# Redesigning a minibinder against a Paramecium methionine sulfoxide reductase

The starting design was a helical minibinder of 84 residues, set against peptide-methionine (S)-S-oxide reductase from Paramecium.

Target sequence, possibly a single domain of the enzyme: MEQTKKILIGGGCFWKHELNMQRLIGVIHTEVGYSGGIIDHPCYKLICTGQTNHAEVVLVHYDQSILKLEDLLYSFFNQHDPTQLNRQGLDVGTQYRSCVFYYDDDDLQVIQKVLEDVKSFNNDETIHTQVAKAQNYWKAEEMHQRYLQKAGQCPDKGCEDIIMCYN

Starting binder sequence: EEEEEEEEFEEMIERNRERIREIAKFMMKMKRRIKQLKKNGVDEEEVKEMIEELKKFGKKYPSQKKAVKLLIKEIKEIEEKAKQ

Structure prediction before any mutation:
């Protein structure tokens, strides 16, 4: 796949972010998992203790000739509140932190530019998104993959339905 | 002919990028303003402006009409509680 790129994004529960990315034109494949922490082969139960420092993330594969990283990131940041530190709403813990982990060093400049815009859009409040080079990524259990799609929410490209990350 | 189709495709991608950025900017700013209503109390003129901006935005970007309706509903619920 010439033009295919990948990135890890997180910001609260990864179910919503996976569905949002599935709908984005130019995204080829999504997967949910854990990254940024210190434990190898983590499982959901261990992540939920908050002791691993792993974040819930979506691994996104996209065609950069169709979808630019800036646009992927604007869509991502529109789906959570990056001004919250180590939580997303009622989901408290480092596993729910806003984060962008990049594989391509050239992506760092793009990520930083988008973060300046996001800060401006949030009245210059502190943006707590962790930005770092991707390290180990661990695929989450199969029950978590495409969770909202399996629950009946539309994954089709361009779908405009409200994402209901349930309750 | 193939070059013309490729140029049209590239222009479509660029317009979509601008659309994505404008939608993200508007929605993030609006959600921030709603959060401030909850925290700092309701200003009737601010609420009126927010609803009018949301209505104009939904007309400009039809794909956002459902999200706009939900945000207007949330603003009105905040306003209703403040009158109690």
């Amino acid at each position: 796949m010439e033009q295919t790129k990948k990135i890890l994004i997180g910001g609260g529960c990864f179910w919503k972010h996976e569905l949002n990315m599935q709908r984005l034109i130019g995204v080829i494949h999504t997967e949910v998992g854990y990254s940024g922490g210190i434990i190898d082969h983590p499982c959901y139960k261990l992540i939920c203790t908050g002791q691993t420092n792993h974040a819930e993330v979506v691994l996104v594969h996209y065609d950069q000739s169709i979808l630019k990283l800036e646009d992927l990131l604007y869509s991502f940041f529109n789906q959570h509140d990056p001004t919250q530190l180590n939580r997303q709403g009622l989901d408290v813990g480092t596993q729910y932190r806003s984060c962008v982990f990049y594989y391509d060093d050239d992506d760092l400049q793009v990520i930083q530019k988008v973060l300046e815009d996001v800060k401006s859009f949030n009245n210059d409040e502190t943006i707590h998104t962790q930005v770092a080079k991707a390290q180990n990524y661990w695929k989450a259990e199969e029950m978590h993959q495409r969770y909202l799609q399996k629950a009946g929410q539309c994954p089709d490209k361009g779908c405009e339905d409200i994402i209901m990350c349930y309750n | 002919e193939e070059e013309e189709e490729e140029e049209e495709f590239e222009e479509m991608i660029e317009r979509n990028r601008e659309r994505i950025r404008e939608i993200a900017k508007f929605m993030m700013k609006m959600k921030r303003r709603i959060k401030q209503l909850k925290k700092n109390g309701v200003d009737e003129e601010e609420v009126k402006e927010m609803i009018e901006e949301l209505k104009k935005f939904g007309k400009k970007y039809p794909s956002q009409k459902k999200a706009v309706k939900l945000l207007i509903k949330e603003i009105k619920e905040i306003e209703e509680k403040a009158k109690q």

All structures and effects here were computed rather than measured, with each effect read from a comparison of predicted interfaces.

Helix 1 of the binder supplied most of the contact. At one end, its I13 rested on target I66, and its R17 formed a salt bridge with target D71. In the middle, binder R21 and A24 lay against target Y74, while binder M28 sat among target F77, N78, V118 and F121. Farther along, binder R32 paired with target E125. From helix 3, binder S63, K66 and L70 met the target loop spanning E160 to I162.

Each round mutated the best design so far, called the parent. Mutations always refer to binder residues.

## Round 1: K25L

With K25L, predicted binding was weaker. The lysine, on helix 1, had leaned on target F121. Leucine might seem a natural partner for an aromatic ring, but the mutant could not be placed reliably on the target, so contacts could not explain the loss. The starting design remained the parent.

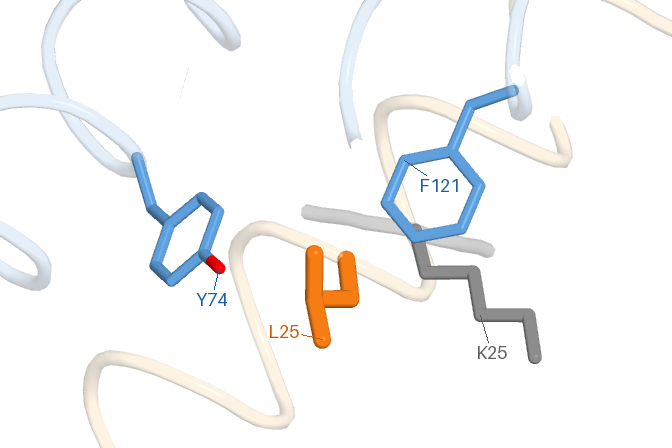
K25L, with the old side chain in gray, the new one in orange, and target Y74 and F121 in blue. These views use one predicted model apiece and draw its polar contacts as dashes; the text counts only contacts that most of the models share.

## Round 2: A24Q/A67L

The double mutant A24Q/A67L was predicted to bind far worse. Binder A24 had sat against target Y74, while A67, on binder helix 3, had only grazed target I162. Larger side chains may have crowded the interface, but no dependable complex emerged to show this, and neither mutation could be blamed alone. Both were discarded.

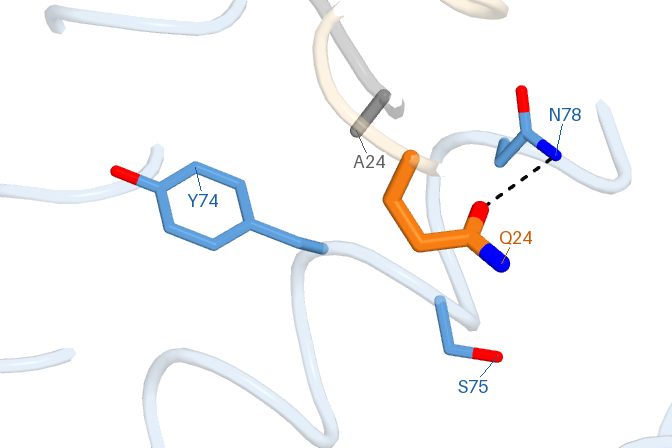
A24Q beside target Y74, S75 and N78.

## Round 3: R32L/K35Y

The predicted effect of R32L/K35Y was strongly negative. Binder R32 had lain against target N123 and E125, forming a salt bridge with the latter, and binder K35 had just reached target D81 and T83. Removing two positive charges from helix 1 near this acidic patch was plausibly costly, although the mutant's placement was too uncertain to confirm it. The pair was dropped.

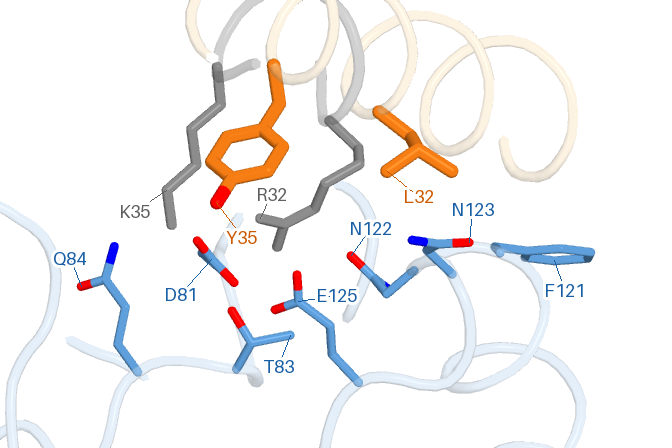
R32L/K35Y with target D81, T83, N122, N123 and E125 among the surrounding residues.

## Round 4: I13F/M28I

Predicted binding became much stronger with I13F/M28I. At binder position 13, phenylalanine kept the contact with target I66 and extended to target I25. At position 28, isoleucine stayed against target F77, N78 and F121 but no longer reached V118. Binder K66 also lost its salt bridge to target D161.

The larger ring may have covered more nonpolar surface, and isoleucine, being less flexible than methionine, may have settled more readily against the aromatic patch. Their separate contributions were unknown. Both mutations passed into the new parent.

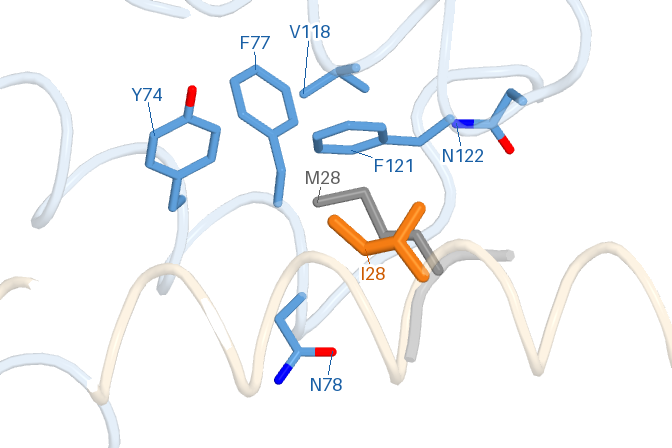
M28I among target Y74, F77, N78, V118, F121 and N122.

## Round 5: R32H

The R32H variant was expected to be a stronger binder. In the parent, the arginine rested on target N122 and formed a salt bridge with target E125. Histidine stayed against N122 and hydrogen-bonded to its backbone as well as to E125. Binder Q36 gained a hydrogen bond to target E125 too.

A compact polar side chain thus seemed to suit this target loop better than a long charged one. R32H was carried forward.

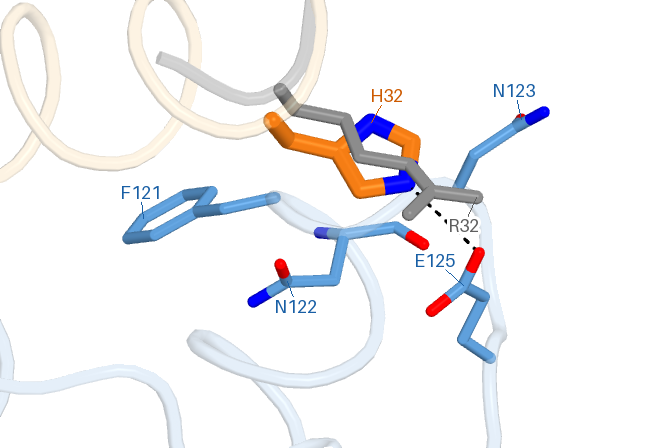
R32H next to target F121, N122, N123 and E125.

## Round 6: M27F

M27F left predicted binding essentially unchanged. Methionine and phenylalanine alike only brushed target N78, suggesting that this helix 1 position was too peripheral for a ring to add much. Binder H32 lost its hydrogen bonds to target N122 and E125 and lay against E125 instead, with no evident net cost. The parent kept M27.

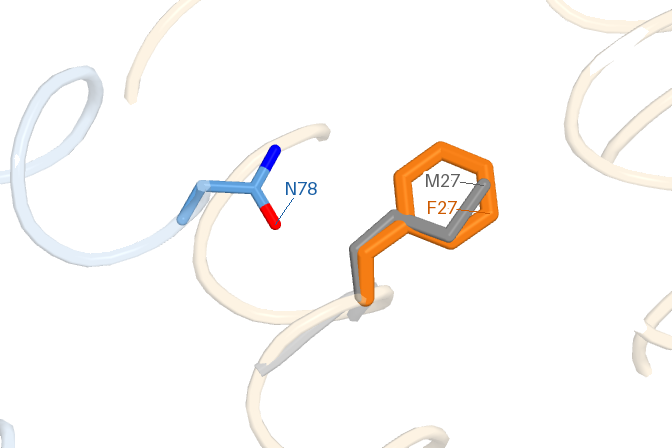
M27F near target N78.

## Round 7: I23L

The predicted effect of I23L was neutral. Either isomer, midway along helix 1, made only glancing contact with target N78 and E160. Elsewhere, binder I20 gained contact with target S75, while binder K66 drew away from target I162. Rearranging a nonpolar side chain at the rim apparently mattered little, and the mutation was not retained.

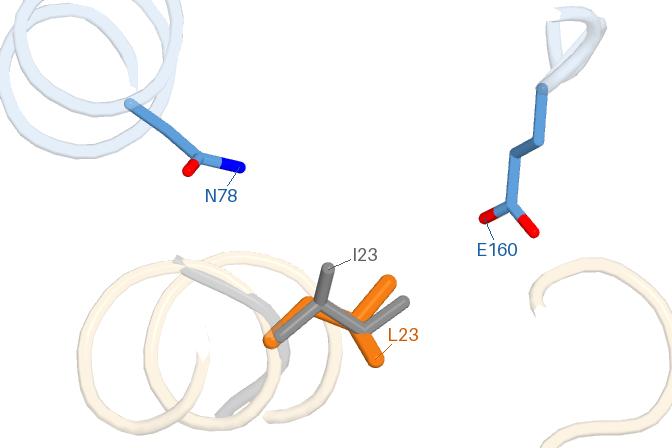
I23L with target N78 and E160.

## Round 8: R17K/K35Y

R17K/K35Y was predicted to bind worse. Binder R17 had hydrogen-bonded to the backbone of target I66 and lain along target K68 and D71, whereas lysine scarcely reached D71. In this parent, binder K35 formed salt bridges with target D81 and E125 and a hydrogen bond with target T83. Tyrosine kept only a faint contact with E125, and binder H32 traded its hydrogen bond to that residue for simple packing.

Polar contacts were lost at both sites, so this round alone could not assign the cause. The parent stood.

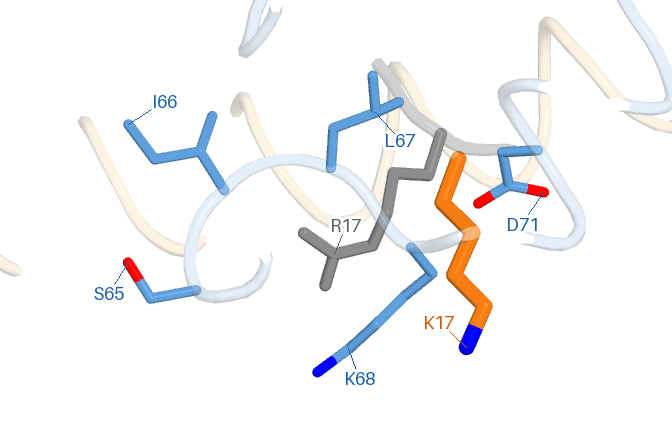
R17K alongside target S65, I66, L67, K68 and D71.

## Round 9: K35N

With K35N, the design was predicted to bind about as well as its parent. Asparagine replaced the lysine's links to target D81, T83 and E125 with a hydrogen bond to D81, and binder I20 picked up contact with target S75. A positive charge therefore appeared dispensable at position 35, at least when a polar contact remained. Lysine was kept.

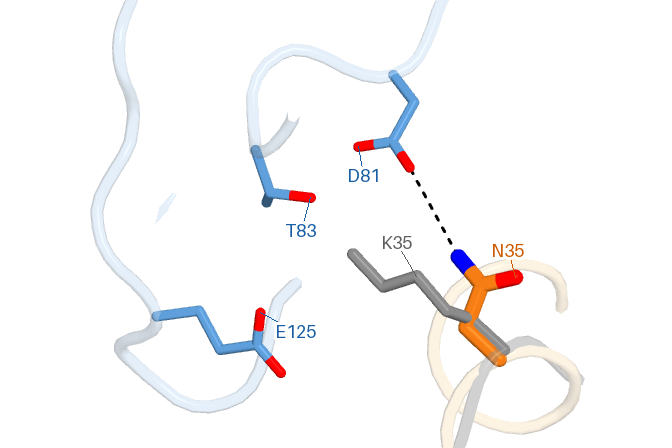
K35N facing target D81, T83 and E125.

## Round 10: N16T

N16T made no appreciable difference to predicted binding. The asparagine, on helix 1, had rested against target I25, which the shorter, branched threonine hardly reached. The original contact probably contributed little, and the parent was unchanged.

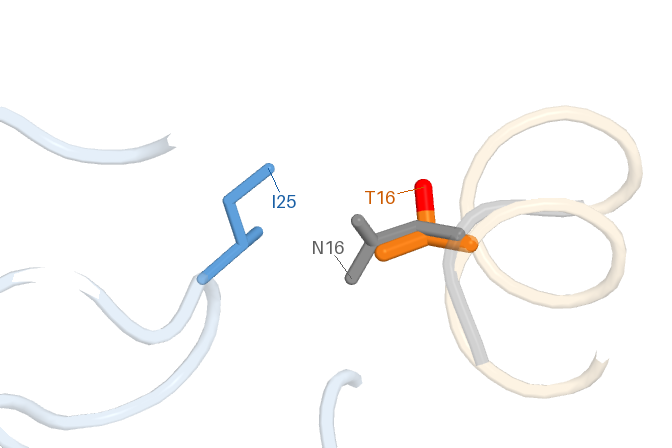
N16T beside target I25.

## Round 11: H32L

H32L was expected to give a far weaker binder. Leucine lay against target N122 and N123 but could not reproduce the histidine's hydrogen bonds to the N122 backbone and to E125. The bond from binder Q36 to target E125 vanished as well.

Since the histidine's bonds had also disappeared in round 6 without penalty, their loss was unlikely to be the whole explanation. Pressing a nonpolar group against a polar loop, or losing the Q36 bond too, may have mattered more. The result also made R32L a plausible contributor in round 3. Histidine stayed.

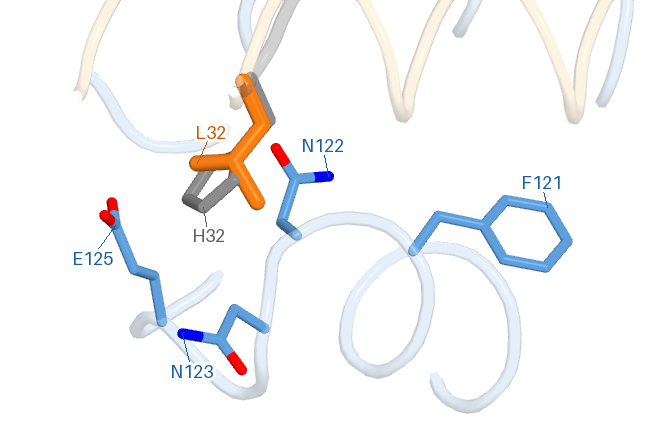
H32L against target F121, N122, N123 and E125.

## Round 12: R17K

On its own, R17K had a neutral predicted effect. Lysine gave up the arginine's hydrogen bond to the target I66 backbone and its packing against target K68 and D71. Binder K66 regained a salt bridge to target D161, while binder R19 and S63 lost their polar links to target E160.

Because round 8 shared this parent, its decline probably came from K35Y, alone or in combination with R17K. The arginine was retained.

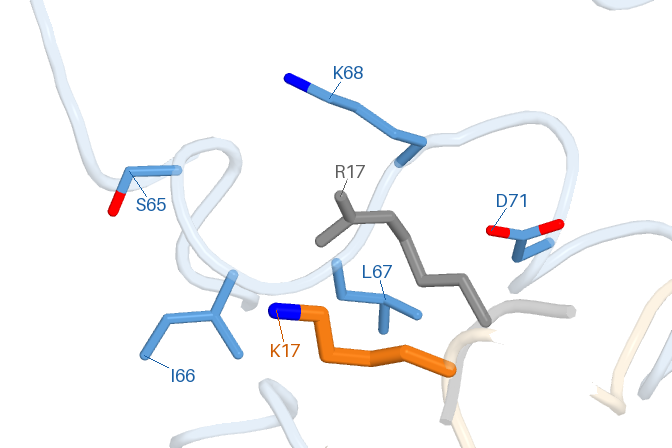
R17K with the target stretch from S65 to K68, and target D71.

## Round 13: R21K

Predicted binding held steady with R21K. Both side chains reached from helix 1 to lie on target Y74, but the salt bridge moved from target D71 to target D117. Binder R17 lost its backbone hydrogen bond to target I66, and binder K66 paired with target D161. With alternative acidic partners in reach, either basic residue seemed adequate. The mutation was not adopted.

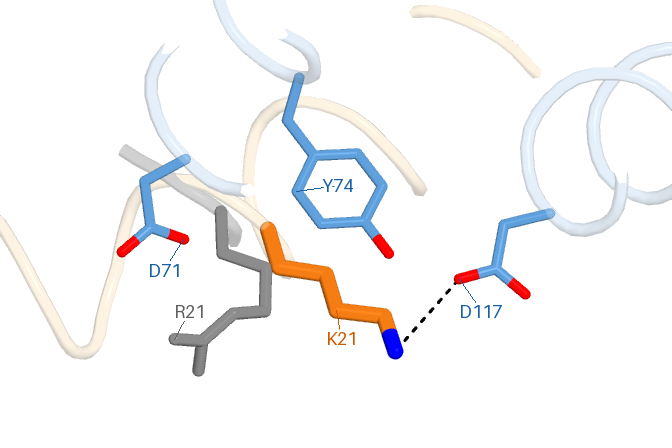
R21K amid target D71, Y74 and D117.

## Round 14: K35R

K35R was expected to be neither a stronger nor a weaker binder. Arginine preserved the salt bridge to target D81 and hydrogen-bonded to target N122, in place of the lysine's links to target T83 and E125. Lysine, asparagine and arginine had now fared alike, and each engaged D81, which tyrosine had not. The parent again kept K35.

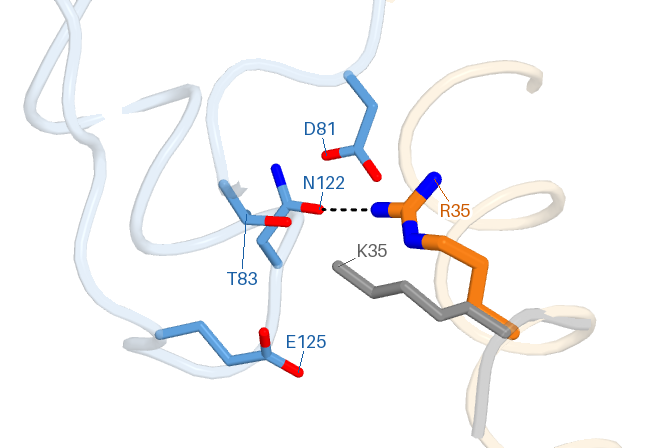
K35R near target D81, T83, N122 and E125.

## Round 15: N16Y

The predicted effect of N16Y was positive. Like asparagine, tyrosine lay against target I25, but it also hydrogen-bonded to that residue's backbone. Nearby, binder R17 gained a salt bridge with target D71, and binder I20 met target S75.

Tyrosine combines a broad ring with a distant hydroxyl, which may have let it reach a backbone group that asparagine and threonine could not. N16Y was kept.

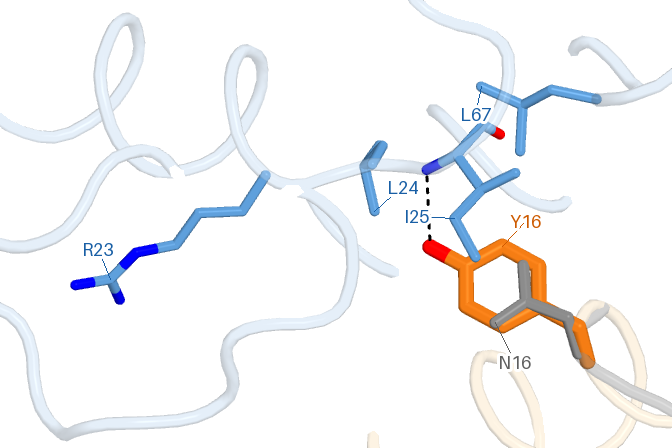
N16Y with target R23, L24, I25 and L67.

## The final design

The best design overall was I13F/N16Y/M28I/R32H. It was predicted to bind far better than the starting design, and its interface was modelled with confidence.

Final binder sequence: EEEEEEEEFEEMFERYRERIREIAKFMIKMKHRIKQLKKNGVDEEEVKEMIEELKKFGKKYPSQKKAVKLLIKEIKEIEEKAKQ

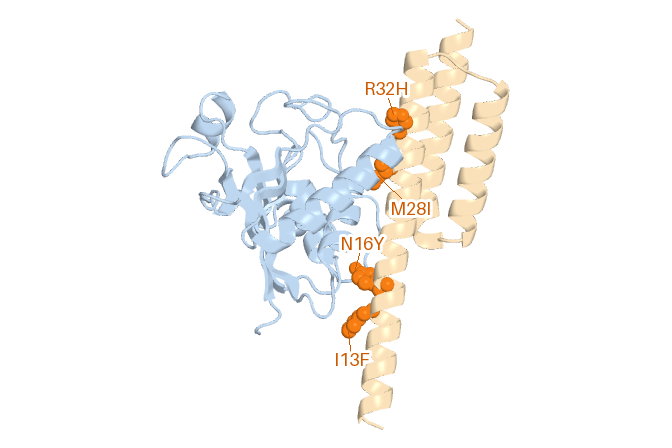
The final complex, with the target in pale blue, the binder in pale orange, and the side chains changed by I13F/N16Y/M28I/R32H as orange spheres.

## What this target wants from a binder

The predictions favored a long helix with nonpolar packing at its center. There, binder I28 met target F77, N78 and F121, flanked by a small A24 against target Y74 and by K25 and K29 against target F121. At one end, aromatic residues suited the target's loop isoleucines: binder F13 covered target I66, and binder Y16 gave target I25 both packing and a backbone hydrogen bond. The support for F13 and I28 applied only to the pair.

At the other end, the predictions favored polar side chains. Histidine was the best residue tried at binder position 32, beside target N122, while lysine, arginine or asparagine served at position 35, facing target D81. Either basic residue was tolerated at binder positions 17 and 21, near target D71. Binder R19, S63, K66 and L70 completed the interface at target E160 and I162.

The clearest thing to avoid was leucine at binder position 32. Leucine at position 25 was also disfavored, as were the A24Q/A67L pair and, less certainly, tyrosine at position 35. The nonpolar swaps at peripheral positions 23 and 27 brought no predicted gain.